Engineer: A tryptophan sits on a helix at this site, among leucines and glutamates. The target is a pentacotripeptide-repeat region of PRORP domain-containing protein from Selaginella moellendorffii.

Its sequence is: MNLGGVLADEITFTGVLTACNHLGLLAECWEFVLSMSADYHLAPAMEHYCSVVDILGRSGQLKNAEEIIRQEEEEQGSSSGAAAWRALLAASKMQKDGARAIRSARSVIRLDGGKSLPFIVSVGL

The starting nanobody is: DVQLVESGGGLVQPGGSLRLSCAASESISRFIFMAWYRQGPGEQRELVAVINSRYPTMYADSVKGRFTISRDNAKNMVYLLMSNLRPEDTAVYYCNRSRSAPWGQGTQVTVSS

Predicted starting complex, target first:
Amino acid sequence: MNLGGVLADEITFTGVLTACNHLGLLAECWEFVLSMSADYHLAPAMEHYCSVVDILGRSGQLKNAEEIIRQEEEEQGSSSGAAAWRALLAASKMQKDGARAIRSARSVIRLDGGKSLPFIVSVGL
Amino acid sequence: DVQLVESGGGLVQPGGSLRLSCAASESISRFIFMAWYRQGPGEQRELVAVINSRYPTMYADSVKGRFTISRDNAKNMVYLLMSNLRPEDTAVYYCNRSRSAPWGQGTQVTVSS
């Protein structure tokens, strides 16, 4: 049994999802997310979903991305979600979805006590 | 070992609709994701749609806006509602939890003009 297999496998999935994100390979990214869950029994974390949000932003599927973030907050609590909301904020601005950008910005501020305010200002919101 | 049985396929004219069903042999509520794939003649299986425990999470660009994935955990069912069908949607459709998990027989969808 691979004692470091769960951690090593999680690091491996972080790496391949980052690579898929950089290459814009949405379907392959989802295949890795599915395999992580079904084949390796690892629940995807918010960091994996951040890559998915970036890819979904290129395809205009921002509603689906927001629902993923909200569901994960309901199931795992909101304390780790600021990075995912920052990713949705950036994607929403890129796609000119102003209402979603404002909701995402409010969620970032709510979750990190305003630490992201300089970032939010720097991207023009 | 979860067995998956796809159904609801058939012959339909362009612009038509079909609802595919996927029946599971045991509870699907423990699977974070379920997906629909399809395989056209001479092609590799391609991912069509993904749903997490409650919401659709991904659609292939070729079907976005026309297909809707849903699931009913109480009935152990996953569905694919297909509308405004085109000849290029002709394929065998499969549900699964990942590409590496065992496949069912699939259900044939034929869209002919």

Analyst: That tryptophan is target Trp30, counting sequentially along each chain, with no antibody numbering scheme. Every structure and every shift in binding here is computed rather than measured.

Engineer: Take the binder changes V50I, R54V and S100G. Val50 rests against target Trp30 and Leu34, Arg54 pairs with target Glu74, and Ser100 grazes target Asp39. Is this variant likely to hurt the interaction?

Analyst: Yes, it is predicted to hurt it badly. No reliable bound arrangement emerges, and the damage can't be assigned to any one change.

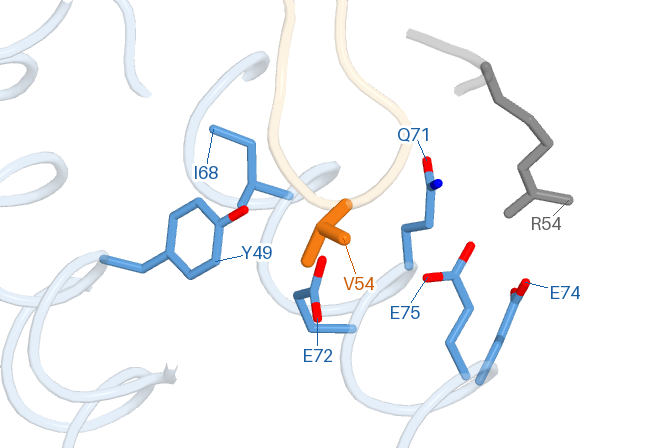
R54V laid onto the starting pose near target Glu72, Glu74 and Glu75, with the old side chain gray, the new one orange and target residues blue. These views use one predicted model apiece and draw its polar contacts as dashes; the text follows the consensus of the predictions, so the two can differ.

Engineer: In the starting binder, Val50 meets target Trp30 and Leu34, Thr57 meets target Trp30 and Ile68, and Arg99 forms a salt bridge with target Glu31. Does combining V50G, T57S and R99S gain or lose affinity?

Analyst: It loses a great deal of predicted affinity, and its placement becomes uncertain. Every side chain shrinks, so lost packing, lost charge pairing or both could be responsible.

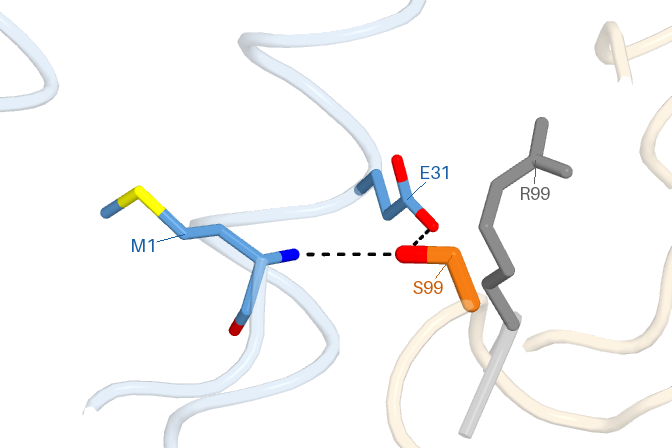
R99S beside target Met1 and Glu31.

Engineer: Binder Ala35, in CDR1, only brushes target Leu34. Is A35I better, worse or a tie?

Analyst: Far worse, by prediction, with no dependable complex to inspect. A branched side chain may need more room than this spot offers.

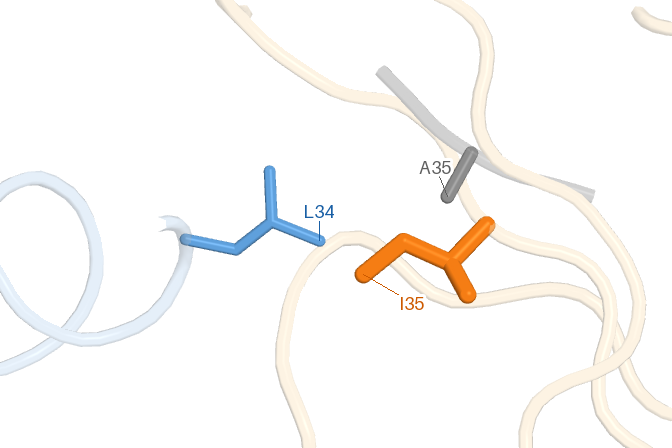
A35I beside target Leu34.

Engineer: In CDR2, Asn52 hydrogen-bonds to target Gln71 and Ser53 to target Glu75, while Tyr59 has a backbone hydrogen bond with target Gln61. What are N52R, S53R and Y59H together likely to do to binding?

Analyst: Likely enhance it, the prediction says, so this becomes the best design so far. Arg52 forms salt bridges with target Glu72 and Glu75 and hydrogen bonds with target Tyr49 and Gln71. Arg53 also pairs with Glu75, His59 keeps the backbone bond, and binder Arg54 loses its bridge to target Glu74. Positive charge plausibly suits this acidic helix, but the three changes share the result.

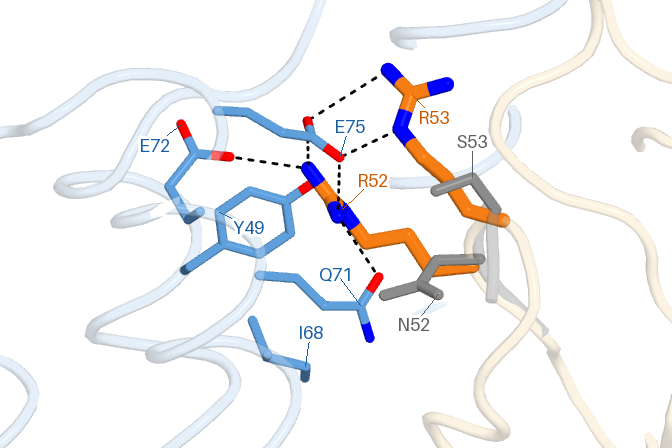
N52R and S53R with target Tyr49, Gln71, Glu72 and Glu75.

Engineer: On that design, H59Y replaces the histidine that has the backbone bond with target Gln61. Does it favour binding or disfavour it?

Analyst: It strongly disfavours modelled binding, and the binder has no trustworthy position. So the new arginines aren't sufficient with tyrosine at binder position 59. A backbone contact doesn't explain that sensitivity.

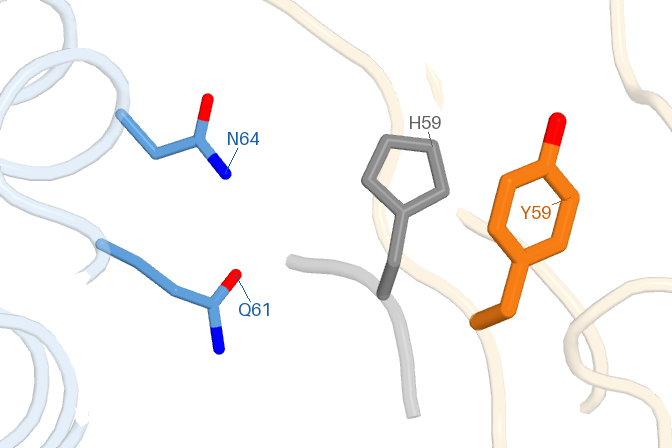
H59Y near target Gln61 and Asn64.

Engineer: Binder Phe33, in CDR1, nestles among target Trp30, Val33, Leu34, Ser37, Pro44 and Tyr49. Tyr55 lies against target Glu67 and Gln71, and Met58 against target Leu26 and Trp30. Is combining F33V, Y55F and M58F likely to hurt?

Analyst: Yes, it is expected to hurt. The binder's new Val33 reaches only target Leu34, and Phe55 keeps only target Gln71, although Phe58 adds target Ala27. Emptying the space that Phe33 fills is a plausible cause, but it isn't isolated.

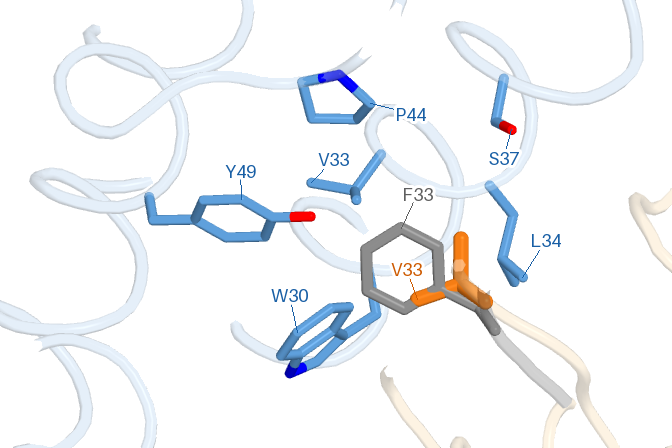
F33V among target Trp30, Val33, Leu34, Pro44 and Tyr49.

Engineer: A35Y replaces the binder alanine that grazes target Leu34. Explain whether it gains or loses affinity against the best design so far.

Analyst: It loses heavily in predicted affinity, with no convincing fit. Isoleucine and tyrosine fare alike here, which suggests there is room only for something small.

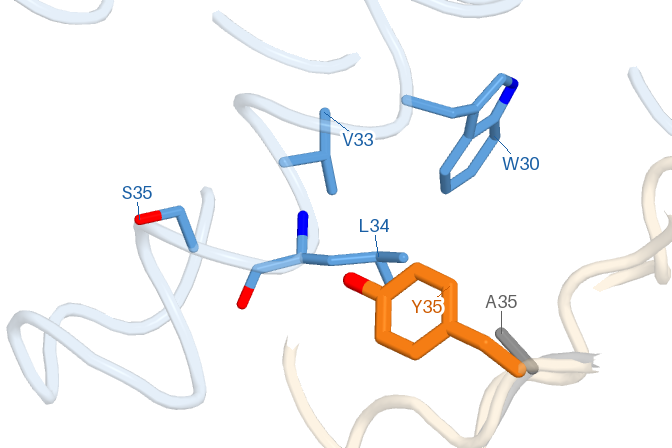
A35Y laid onto the earlier pose near target Trp30, Val33, Leu34 and Ser35.

Engineer: Arg52 engages target Tyr49, Gln71, Glu72 and Glu75, and Tyr55 touches target Glu67 and Gln71. Ser98, in CDR3, touches target Leu34 and hydrogen-bonds to target Asp39. Tag the variant with R52N, Y55F and S98A: better, worse or tie.

Analyst: Worse, as computed. Asn52 only skims Gln71, and Ala98 keeps Leu34 but loses the Asp39 bond, which binder Ser100 picks up. Phe55 retains the tyrosine's contacts. The missing salt bridges may matter most, though either lost hydroxyl could contribute.

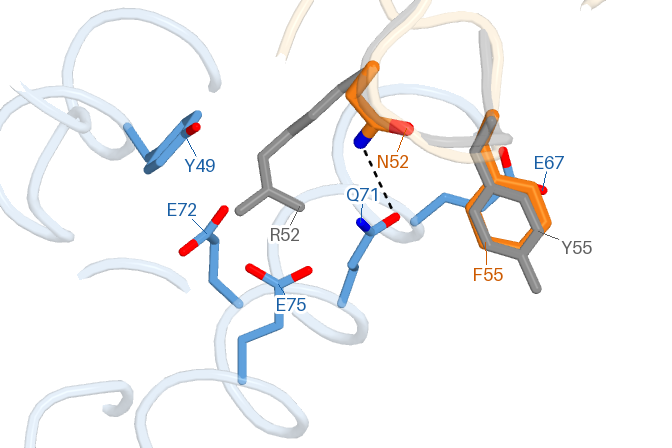
R52N and Y55F with target Tyr49, Glu67, Gln71, Glu72 and Glu75.

Engineer: Binder His59 has that backbone bond with target Gln61. What's H59F likely to do to binding?

Analyst: It is predicted to enhance it, and Phe59 joins Arg52 and Arg53 in the best design so far. The backbone bond persists, and binder Lys64 gains a hydrogen bond to target Ser59. Phenylalanine is tyrosine without the hydroxyl, so that group seems unwelcome in this design, though the contacts don't show why.

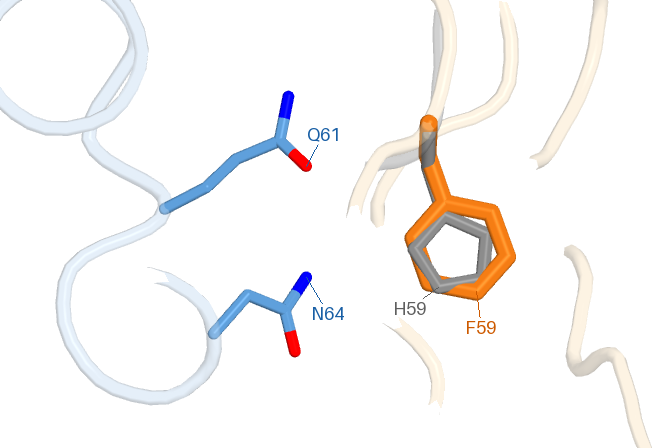
H59F near target Gln61 and Asn64.

Engineer: Arg99, in CDR3, lies along target Glu31 and pairs with its charge. Does R99Y favour binding or disfavour it?

Analyst: It sharply disfavours predicted binding, leaving the complex uncertain. A neutral ring can't replace a salt bridge, which is the likely reason.

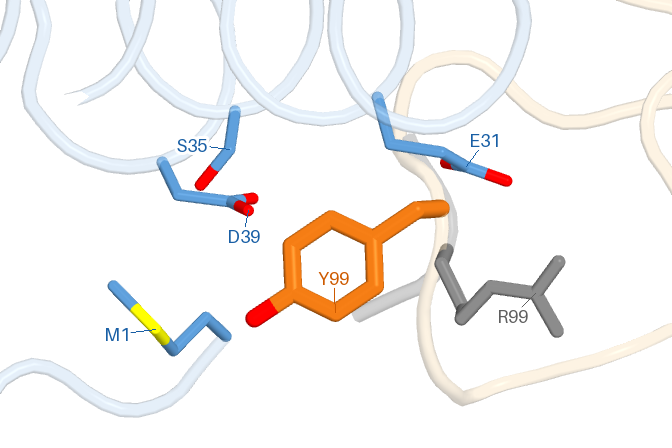
R99Y laid onto the earlier pose near target Glu31, Ser35 and Asp39.

Engineer: Pro56, in CDR2, hardly reaches target Asn64. Could you tell me whether P56T is likely to hurt the interaction?

Analyst: Yes, the modelled interaction weakens. Thr56 adds packing against target Glu67 and Ile68 and a hydrogen bond to target Gln71, but binder Asp61 and Lys64 each lose a bond to target Ser59. Proline's rigidity may hold the loop in a shape worth more than the added contacts.

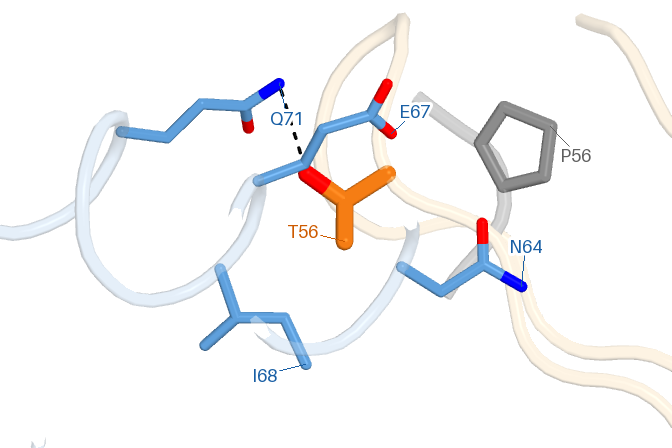
P56T with target Asn64, Glu67, Ile68 and Gln71.

Engineer: Arg52 bonds to target Tyr49, Glu72 and Glu75, Tyr55 rests on target Glu67 and Gln71, and Ala101 skims target Asp39. Does combining R52W, Y55K and A101K gain or lose affinity?

Analyst: It loses predicted affinity. Trp52 spreads over target Pro44, Tyr49, Val52 and Ile68 and hydrogen-bonds to target Glu72, while Lys101 pairs with Asp39. But Arg52's salt bridges vanish, Lys55 keeps only Gln71, and binder Phe33 loses target Trp30 and Tyr49. The bulky newcomer may be displacing Phe33.

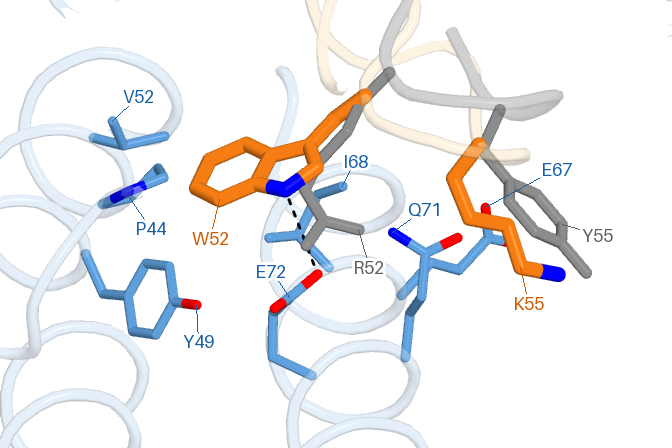
R52W and Y55K with target Pro44, Tyr49, Ile68, Gln71 and Glu72.

Engineer: Ser100, in CDR3, makes glancing contact with target Asp39. Is S100R better, worse or a tie?

Analyst: About a tie in the prediction, so Ser100 stays. Arg100 leans on Asp39 and hydrogen-bonds to target Tyr40. Those gains may only repay the cost of ordering a long, well-hydrated side chain.

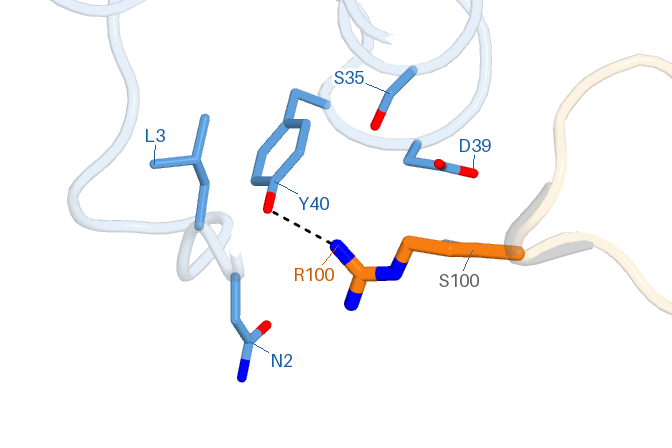
S100R near target Ser35, Asp39 and Tyr40.

Engineer: Phe33 sits in the pocket bounded by target Trp30, Leu34 and Tyr49, Ser98 contacts target Leu34 and Asp39, and Arg99 pairs with target Glu31. What are F33I, S98T and R99G likely to do?

Analyst: They are expected to diminish binding greatly, and no clear binding mode remains. Removing the ring and the salt bridge fits earlier losses, but the individual effects can't be separated.

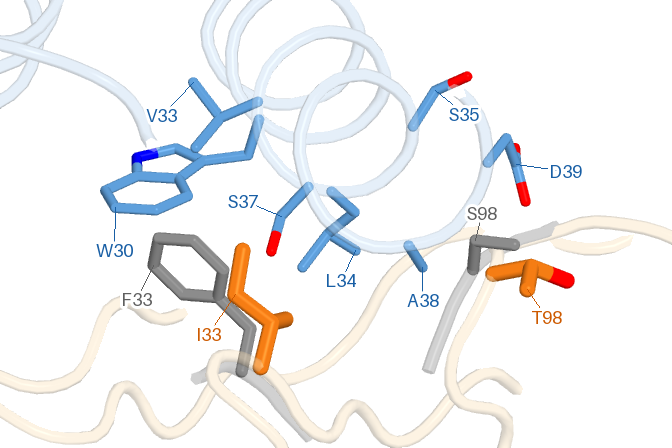
F33I and S98T laid onto the earlier pose near target Trp30, Leu34, Ser37 and Asp39.

Engineer: Thr57, in CDR2, tucks against target Trp30 and Ile68. Does T57K favour binding or disfavour it?

Analyst: It disfavours computed binding by a wide margin. Lys57 keeps Trp30, hydrogen-bonds to target Gln71 and pairs with target Glu72, but leaves Ile68. Binder Phe33, Tyr55 and Met58 lose target Tyr49, Glu67 and Leu56, respectively. A long, charged side chain probably disturbs more packing than its salt bridge is worth.

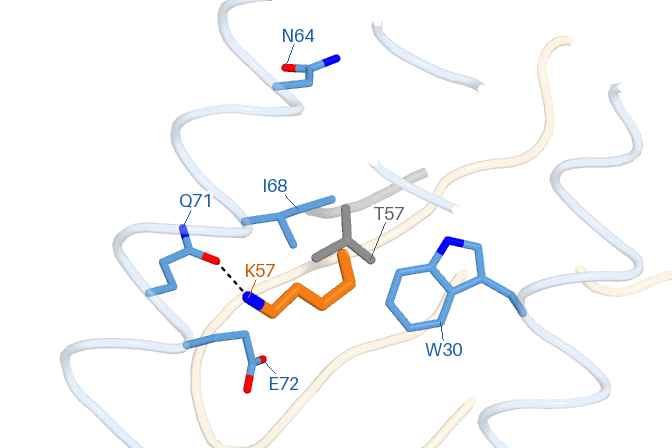
T57K with target Trp30, Ile68, Gln71 and Glu72.

Engineer: Binder Arg53 lies against target Glu75 in a salt bridge. Is R53M likely to hurt the interaction?

Analyst: Yes, weaker binding is predicted. Met53 finds no lasting contact, and binder Asp61 and Lys64 each lose a bond to target Ser59. A nonpolar side chain presumably offers the glutamate little.

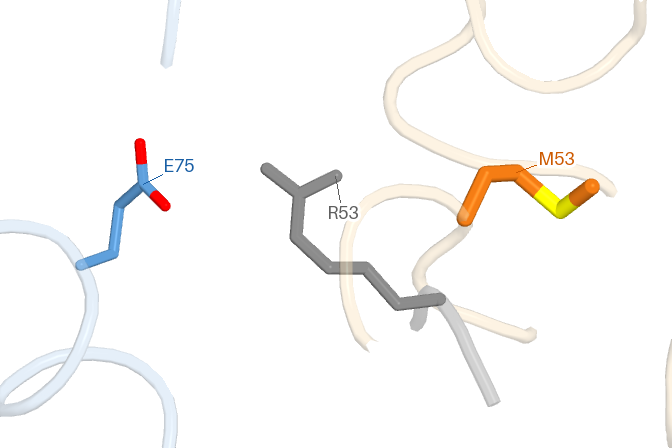
R53M beside target Glu75.

Engineer: R53N replaces that same arginine paired with target Glu75. Does it gain or lose affinity?

Analyst: Neither; predicted affinity is roughly conserved, and Arg53 stays. Asn53 hydrogen-bonds to Glu75. Taken with methionine, this suggests that a polar partner matters here more than a positive charge.

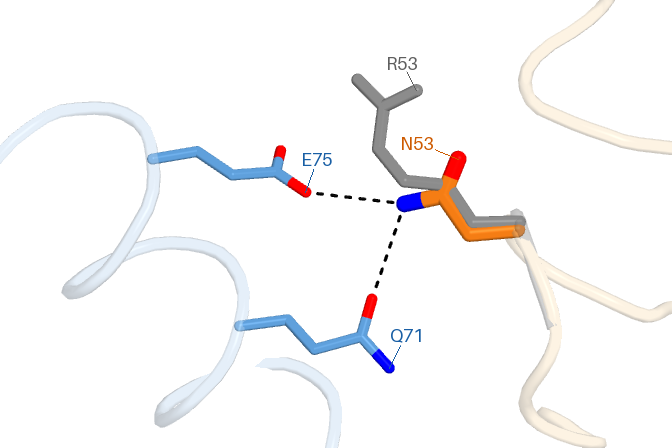
R53N with target Gln71 and Glu75.

Engineer: Phe33 fills the pocket beside target Trp30, Arg52 bonds to target Tyr49, Glu72 and Glu75, and Arg99 pairs with target Glu31. Tag the combination of F33L, R52N and R99Y: better, worse or tie.

Analyst: Far worse, as modelled. Leu33 reaches only target Val33 and Leu34, Asn52 just brushes target Gln71, and Tyr99 touches Glu31 with a backbone hydrogen bond but no charge pairing. Thinner packing and missing salt bridges probably add up.

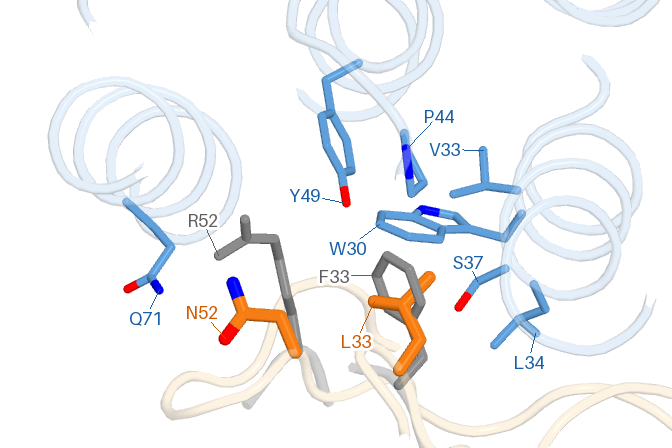
F33L and R52N with target Trp30, Val33, Leu34, Tyr49 and Gln71.

Engineer: Which design comes out best overall?

Analyst: The one carrying N52R, S53R and Y59F, with position 59 reached by way of histidine. It is predicted to bind far better than the start, with a confidently modelled interface.

Its sequence is: DVQLVESGGGLVQPGGSLRLSCAASESISRFIFMAWYRQGPGEQRELVAVIRRRYPTMFADSVKGRFTISRDNAKNMVYLLMSNLRPEDTAVYYCNRSRSAPWGQGTQVTVSS

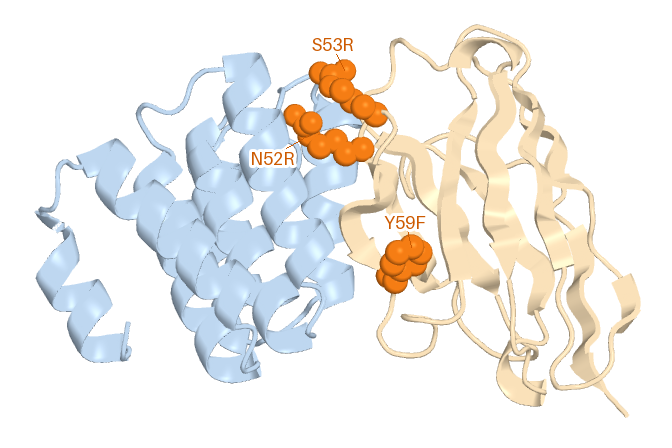
The whole final complex, with the target pale blue, the binder pale orange and side chains that differ from the start as orange spheres.

Engineer: What does this target want from a binder?

Analyst: The predictions favour a snug hydrophobic centre flanked by partners for the target's acids. Binder Phe33, Leu47, Val50, Thr57 and Met58 cover the patch around target Trp30 and Leu34. An aromatic ring seems to suit binder position 33, though it is never changed alone. Keep binder position 35 small, 57 compact and 56 a proline.

On one flank, the predictions favour Arg99 against target Glu31, which binder Tyr37 also hydrogen-bonds. On the other, Arg52 spans target Glu72 and Glu75, though its effect is never isolated, and binder position 53 takes a hydrogen-bond donor such as arginine or asparagine. Alongside those arginines, binder position 59 does best with phenylalanine, then histidine, and poorly with tyrosine.

Avoid methionine at binder position 53, removing the charge at 99, and adding contacts at the expense of existing packing. Even a new salt bridge can come with weaker predicted binding when the fit around target Trp30 suffers.